User: The target is a peptidase C39 domain-containing protein from Dermacoccus.

Target sequence: MTEPDQVQGADWEAWRTVGCGVEALHHVLTQADVDVNLNEVLRAALAADGYDDALGWRHRALVEVAAAHGVPGEIVSGLDVDTLTHNGGAVWLVSVTAPEQFACTHLVAPDSRDGRLDVFWPQVHPQFGGRFLADPRWFGPKMTGRGTQFEVSA

Starting nanobody, numbered sequentially: QVQLQESGGGLVQAGGSLRLSCAASGRTLNDYFIGWFRQAPGKEREFVATVEWSDGIEVYADFVKGRFTLSRDNAKNMVYLQMNSLKPEDTAVYYCGAVPSTAFFPSVDKVDYWGQGTQVTVSS

This is the structural model for those sequences.
């Protein structure tokens, strides 16, 4: 059984340079213990008509892919860093500026002065997996105001 | 314009602690993140932790969470890195670096000024 080109489908290596939304969504799904790889997330997001050359990844498509894996989310406008810190423990897909990209965040230690965002933003720190801890005051100015709150089981 | 000098490196056993110091000087420190980067043998230099000088806003690499802590003494223009629970993979030359506060992230490629580096060696 060999249909090589159809079996390969969309390939992450070809999409890597514009794949920030897919990479961040994959991270959301990983946080929810969904066993899925980047190629699977990419293919699902493209099948949902998720990418536009002018607009990038559509938030609605990313939410639809997550919902299909049992991870419901709600798109939020007017999202600021105070909302992220008020909803500690939630996992967020966050639209960030210049050029528009996506990060996944969650608040660590929400009840202490050490409340930092655990940020997955591979375009900022690609060599080391895009993971870092950030003061909310640093992260806030980078947000566009759009994002998605995901319900992730503890 | 900005001058950085590290000290405090040395040899330490795994599980041990070490405190690095960076003396910063210059008339524009408030325009910078100042902090720590490292380069392990055979690897590229990588971000560890920085603080924005004017506001005290901190950013840490994920791999040091819970083990390394920044602090500073503004009166003495010092930045410190307290390193606890050290592992052999923390062995590296540690550099103090200054990144413009207007940078998107205090990444290695955005560093304007480097110190000379201080060796940290963690034996197993």
């Amino acid at each position: 059984m060999t249909e090589p080109d159809q079996v390969q489908g969309a390939d992450w290596e070809a999409w890597r340079t514009v794949g920030c939304g897919v990479e961040a969504l994959h991270h959301v799904l990983t946080q929810a213990d969904v066993d899925v790889n980047l190629n699977e997330v990419l293919r699902a997001a493209l099948a949902a008509d998720g990418y536009d050359d002018a607009l990038g990844w559509r938030h609605r498509a990313l939410v639809e892919v997550a919902a299909a894996h049992g991870v419901p989310g709600e798109i939020v406008s007017g999202l600021d860093v105070d909302t992220l810190t008020h909803n500690g423990g939630a996992v967020w897909l966050v639209s960030v500026t210049a050029p528009e990209q996506f990060a996944c965040t969650h608040l660590v230690a929400p009840d202490s002065r050490d409340g930092r965002l655990d940020v997955f933003w591979p375009q900022v720190h690609p060599q080391f997996g895009g993971r870092f801890l950030a003061d909310p005051r640093w992260f806030g100015p980078k947000m566009t105001g759009r994002g998605t709150q995901f319900e992730v089981s503890a | 314009q900005v001058q950085l000098q590290e000290s405090g490196g040395g040899l330490v056993q795994a599980g041990g602690s070490l405190r690095l110091s960076c003396a910063a000087s210059g008339r524009t420190l408030n325009d910078y993140f100042i902090g720590w980067f490292r380069q392990a043998p055979g690897k590229e230099r990588e971000f560890v932790a920085t603080v924005e000088w004017s506001d005290g806003i901190e950013v840490y690499a994920d791999f040091v969470k819970g083990r390394f802590t920044l602090s500073r003494d503004n009166a003495k223009n010092m930045v410190y890195l307290q390193m606890n629970s050290l592992k052999p993979e923390d062995t590296a030359v540690y550099y103090c670096g200054a990144v413009p506060s207007t940078a998107f992230f205090p990444s290695v490629d955005k560093v304007d000024y480097w110190g000379q580096g201080t060796q940290v060696t963690v034996s197993s």

All structures and binding effects here are computed predictions, not laboratory measurements.

Is F33L with E58I favourable for binding? The binder's Phe33, in CDR1, rests on the target's Trp138, while Glu58, in CDR2, forms a salt bridge with Arg116 and a backbone hydrogen bond with Asp135.

Advisor: No, the pair is predicted to be very unfavourable. No reliable binding arrangement emerges, and neither mutation can be blamed separately.

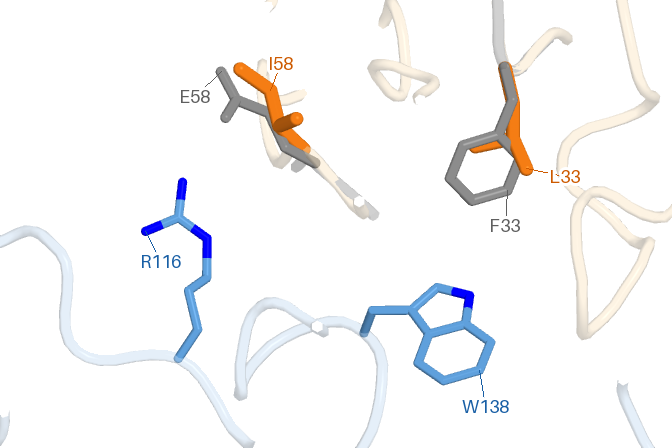
F33L and E58I are overlaid on the earlier pose near Arg116 and Trp138, with old side chains gray, new ones orange and target residues blue. Only one of the repeated predictions is pictured each time, with dashes for its possible hydrogen bonds; a bond that most other predictions lack is treated as absent in the text.

User: In which direction does E58W with F105L push binding? Phe105, in CDR3, lies against the target's Val124, Phe132 and Trp138.

Advisor: Sharply upward in the prediction, making this the working design. Trp58 covers the target's Arg116, Leu133, Ala134 and Asp135, adding hydrogen bonds to Asp135, while Leu105 meets Trp121, Phe132 and Trp138. Elsewhere, the binder's Phe47 reaches Phe132 and Gly56 hydrogen-bonds to Arg137, though Glu44 loses its bond to Gln127. The broad indole may outweigh the lost salt bridge, but either mutation could drive the gain.

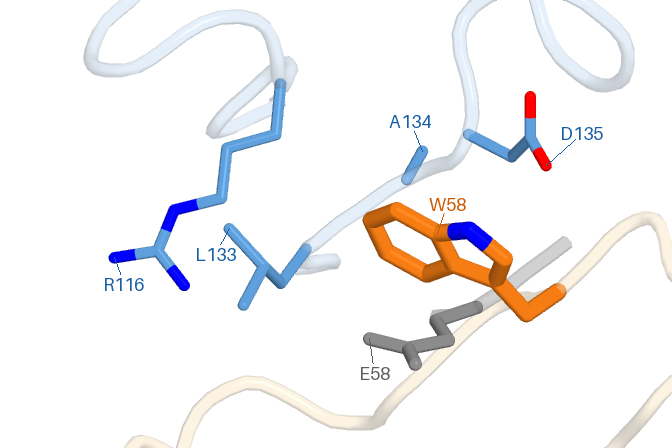
E58W is shown with the target's Arg116, Leu133, Ala134 and Asp135.

User: Does L105D, replacing the leucine in that aromatic patch, leave binding better or worse?

Advisor: Neither; predicted binding is about equal, and Leu105 stays. Aspartate gives up the leucine's partners and touches the target's Phe128 instead. The contacts don't explain why this costs so little.

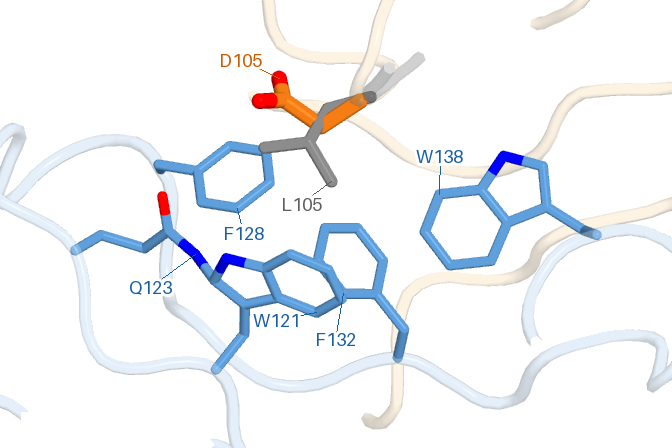
L105D is shown with the target's Trp121, Phe128, Phe132 and Trp138.

User: Is binding diminished by L105Y, at the same spot?

Advisor: Yes, it is predicted to be diminished. Tyrosine reaches the target's Val124 and keeps Trp138 but leaves Trp121 and Phe132, and the binder's Phe47 also loses Phe132. Since aspartate is tolerated, bulk is a likelier problem than polarity.

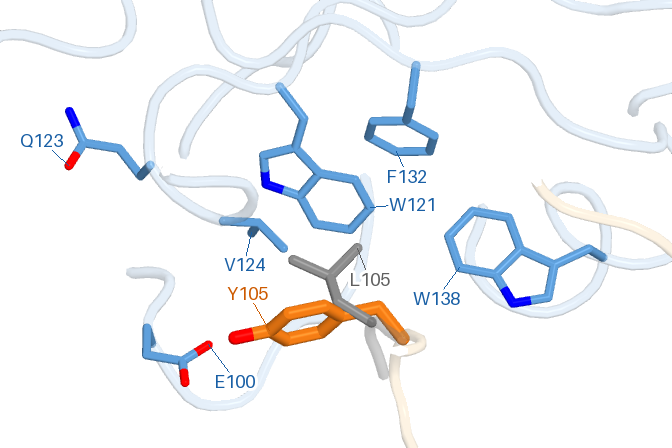
L105Y is shown with the target's Trp121, Val124, Phe132 and Trp138.

User: How does D55Y with L105V compare with the working design? Besides changing that leucine, it replaces Asp55 in CDR2, whose backbone hydrogen-bonds to the target's Arg137.

Advisor: It is expected to bind far more weakly, with no dependable docking. Removing a negative charge near the arginine may hurt, but the valine could also contribute.

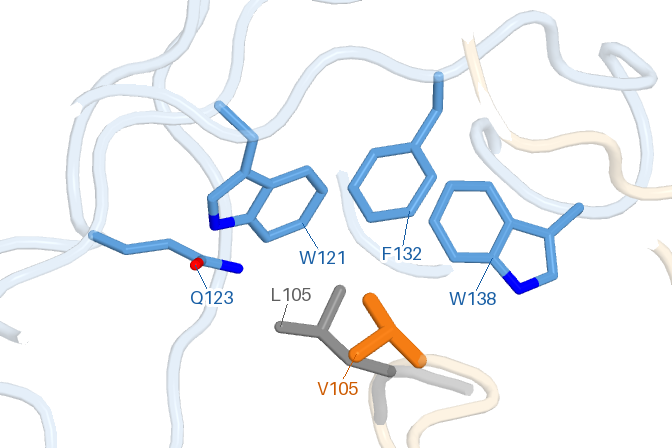
L105V is overlaid on the earlier pose near the target's Trp121, Phe132 and Trp138.

User: Sort I57Y into stronger binder, weaker binder or no change. Ile57, in CDR2, nestles against the target's Asp135, Arg137 and Trp138.

Advisor: A much weaker binder, by prediction. Tyrosine keeps those partners, but the binder's Asp55 and Gly56 lose their backbone hydrogen bonds to Arg137. The larger ring probably nudges the loop out of position.

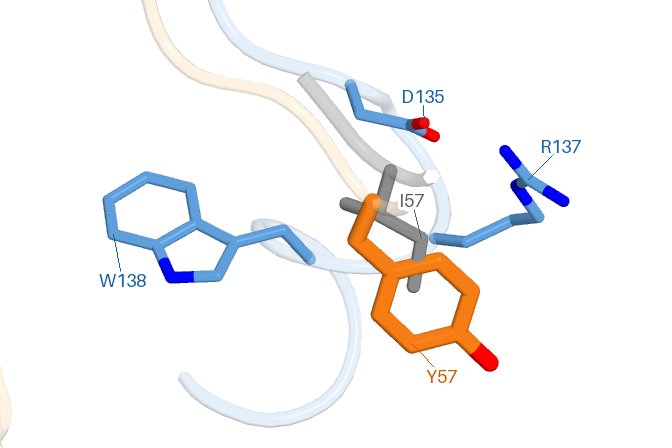
I57Y is shown with the target's Asp135, Arg137 and Trp138.

User: Is G56E with I57L favourable? It changes that isoleucine and the glycine whose backbone bonds to the target's Arg137.

Advisor: No, it is computed to be strongly unfavourable, and the complex has no convincing arrangement. The loop may need glycine's backbone freedom or isoleucine's particular branching.

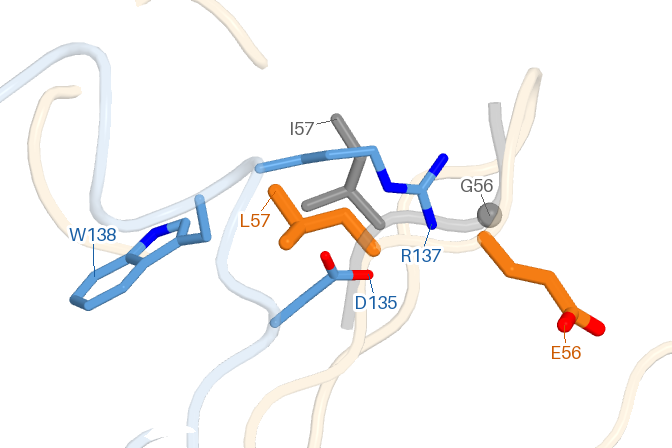
G56E and I57L are overlaid on the earlier pose near the target's Asp135, Arg137 and Trp138.

User: Which way does F104W push binding? Phe104, in CDR3, contacts the target's Thr97, Ala98, Pro99, Trp121 and Lys142, with a backbone hydrogen bond to that lysine.

Advisor: Upward in the prediction, so Trp104 joins the working design. It keeps the Lys142 bond, extends to the target's Phe102, His106 and Phe128, and hydrogen-bonds to the Thr97 backbone. The indole offers more surface and an NH donor, which may help here.

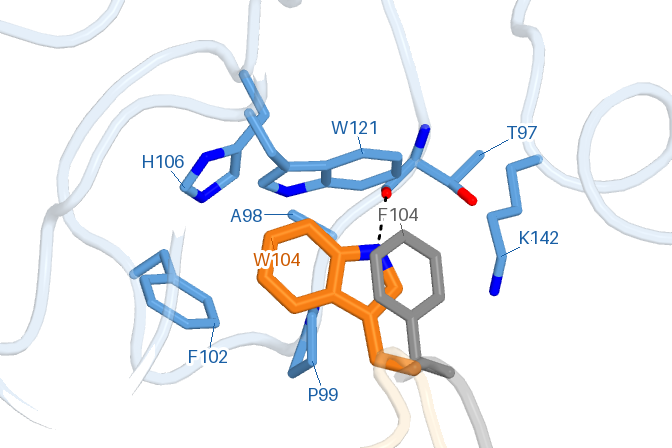
F104W is shown with the target's Thr97, Ala98, Pro99, Phe102, His106, Trp121 and Lys142.

User: Does W58M leave binding better or worse? Trp58 lies along the target's Leu133, Ala134 and Asp135, hydrogen-bonding to the last.

Advisor: Far worse, as modelled, with no trustworthy placement of the binder. This lone change shows that the working design depends on Trp58, probably because a flexible hydrophobic chain cannot replace its flat, hydrogen-bonding ring.

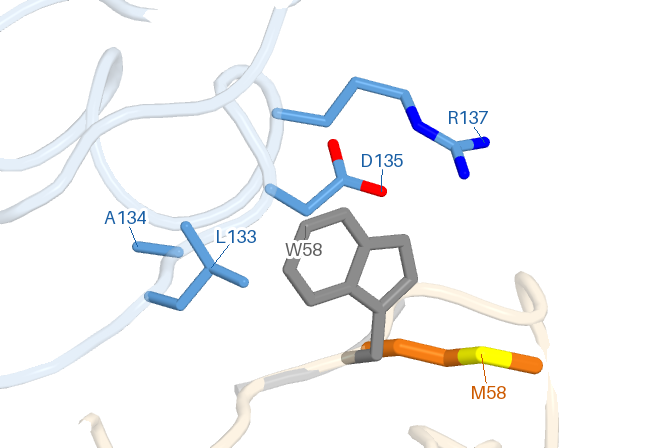
W58M is shown with the target's Leu133, Ala134, Asp135 and Arg137.

User: Is binding diminished by D55L, at the aspartate whose backbone bonds to the target's Arg137?

Advisor: Yes, predicted binding falls steeply. Leu55 keeps that bond, but the binder's Gly56 loses its own, Asp62 loses a salt bridge to Arg131, and Trp104 loses its Thr97 bond while gaining contact with Lys142. Aspartate may steady the loop or complement the arginine's charge.

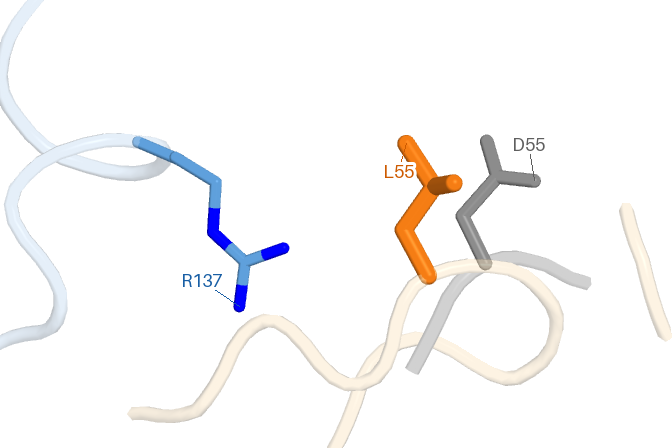
D55L is shown beside the target's Arg137.

User: How does W58R with P106F compare? Trp58 covers the target's Leu133 to Asp135, and the binder's Pro106, in CDR3, sits against Phe132.

Advisor: It is predicted to bind much more weakly. Arg58 only grazes Leu133 and Asp135, and Phe106 meets Trp138 instead of Phe132. The Gly56 bond to Arg137 and the Trp104 contact with Phe102 disappear. Losing Trp58 could suffice, so the proline's role remains uncertain.

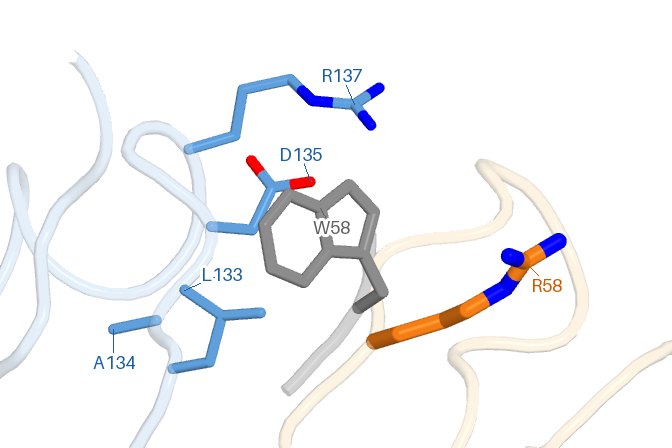
W58R is shown with the target's Leu133, Ala134, Asp135 and Arg137.

User: Is W104V a stronger binder, a weaker one or no change? Trp104 spans the target's loops from Thr97 to Phe128.

Advisor: Essentially no predicted change, and Trp104 stays. Valine retains only the Trp121 contact and the backbone bond to Lys142. The contacts don't explain this, and it cautions against treating the indole's extra reach as essential.

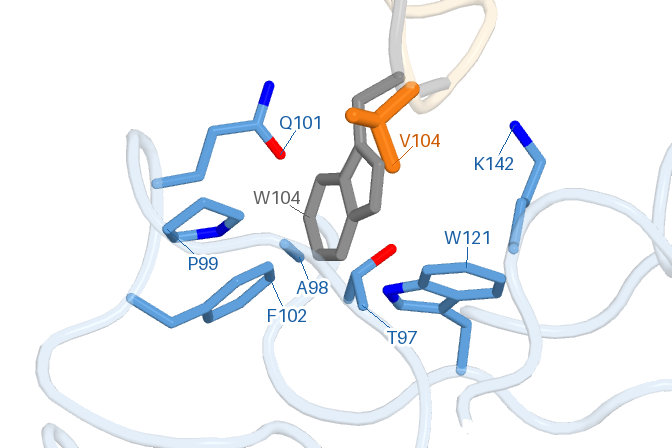
W104V is shown with the target's Thr97, Ala98, Pro99, Phe102, Trp121 and Lys142.

User: Is F33L with A103L favourable? Phe33 rests on the target's Trp138, and Ala103, in CDR3, just brushes Lys142.

Advisor: No, it is modelled as highly unfavourable. Neither leucine holds a consistent target contact. Gly56 loses its Arg137 bond, Trp104 trades Phe102 for Lys142, and Leu105 trades Phe128 for Val124. Lost aromatic packing is a plausible cause, though F33L is never tried alone.

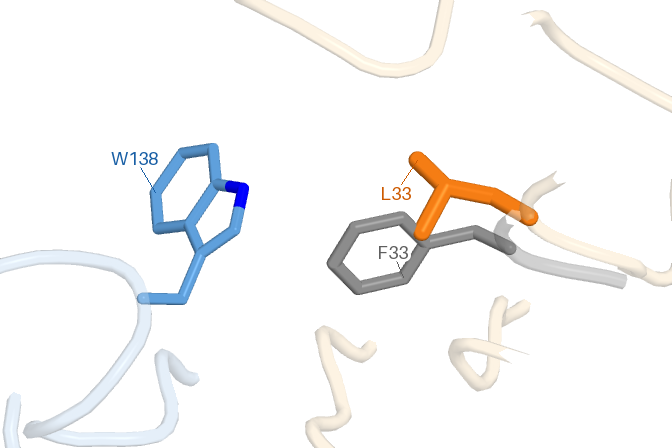
F33L is shown beside the target's Trp138.

User: In which direction does F33Y with I57M push binding? Both original residues touch the target's Trp138, and Ile57 also meets Asp135 and Arg137.

Advisor: Steeply downward, by prediction. Tyr33 stays on Trp138 and adds a hydrogen bond to it, but Met57 loses Asp135, and the binder's Asp62 loses its Arg131 salt bridge. Either mutation might disturb the fit despite the added bond.

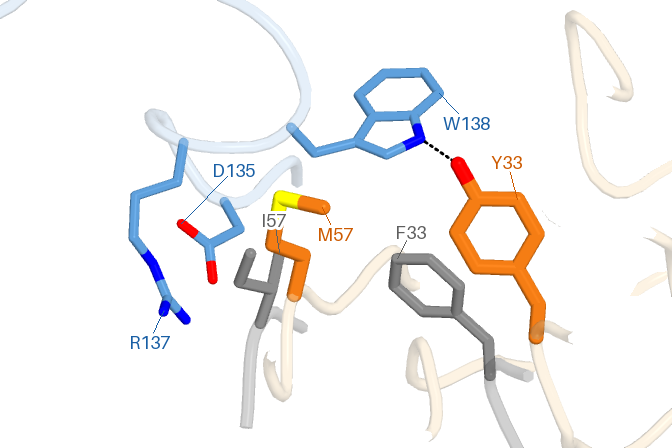
F33Y and I57M are shown with the target's Asp135, Arg137 and Trp138.

User: Does G56R with W104I leave binding better or worse? Gly56 bonds to the target's Arg137, while Trp104 packs around Pro99 and Trp121.

Advisor: Much worse in the prediction, with no credible bound arrangement. Since valine is tolerated at 104, suspicion falls on Arg56, which restricts the backbone and brings positive charge near Arg137, but this pair cannot prove it.

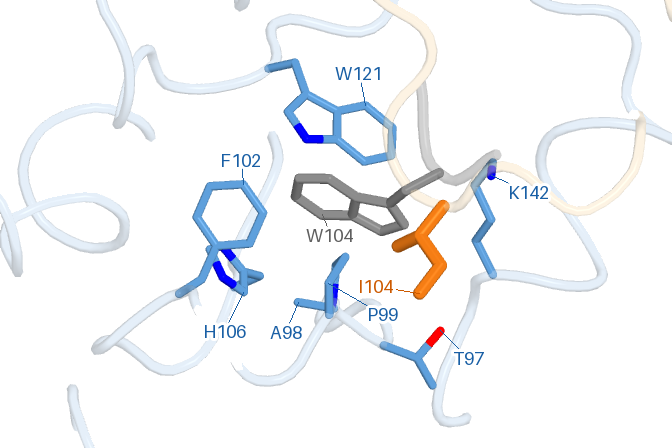
W104I is overlaid on the earlier pose near the target's Thr97, Pro99, Phe102, Trp121 and Lys142.

User: Which design is best overall, and what does this target want?

Advisor: The best carries E58W, F104W and F105L, and is predicted to bind far better than the start, with a confidently modelled interface.

Final sequence: QVQLQESGGGLVQAGGSLRLSCAASGRTLNDYFIGWFRQAPGKEREFVATVEWSDGIWVYADFVKGRFTLSRDNAKNMVYLQMNSLKPEDTAVYYCGAVPSTAWLPSVDKVDYWGQGTQVTVSS

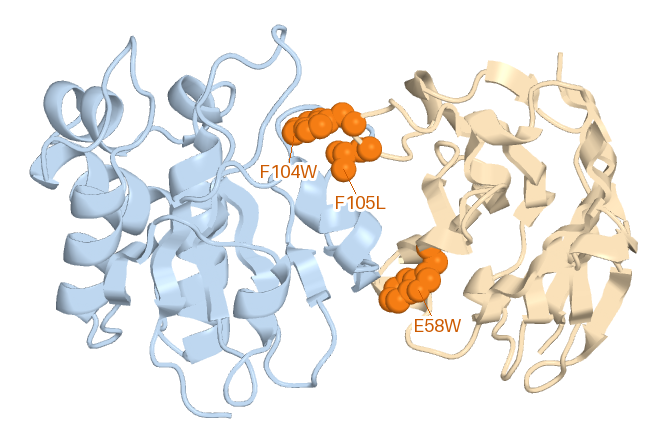
The final complex shows the target in pale blue, the binder in pale orange and the mutated side chains as orange spheres.

The predictions favor a closely fitted CDR2: Asp55 and Gly56 bonding through their backbones to the target's Arg137, a compact Ile57 beside Trp138, and Trp58 lying along Leu133 to Asp135. The binder's Tyr60 and Asp62 continue the backbone pairing with Leu133 and Arg131. Phe33, Phe47, Val59 and Pro106 supply nonpolar cover for the target's Phe132 and Trp138, though none is tested alone.

CDR3 looks more forgiving. Tryptophan beats phenylalanine at 104, with valine about level with tryptophan, while leucine or aspartate suits 105. The predictions argue against tyrosine at 57 or 105, leucine at 55 and methionine at 58. Changes at 33 and 56 also look risky, although that evidence comes only from paired mutations.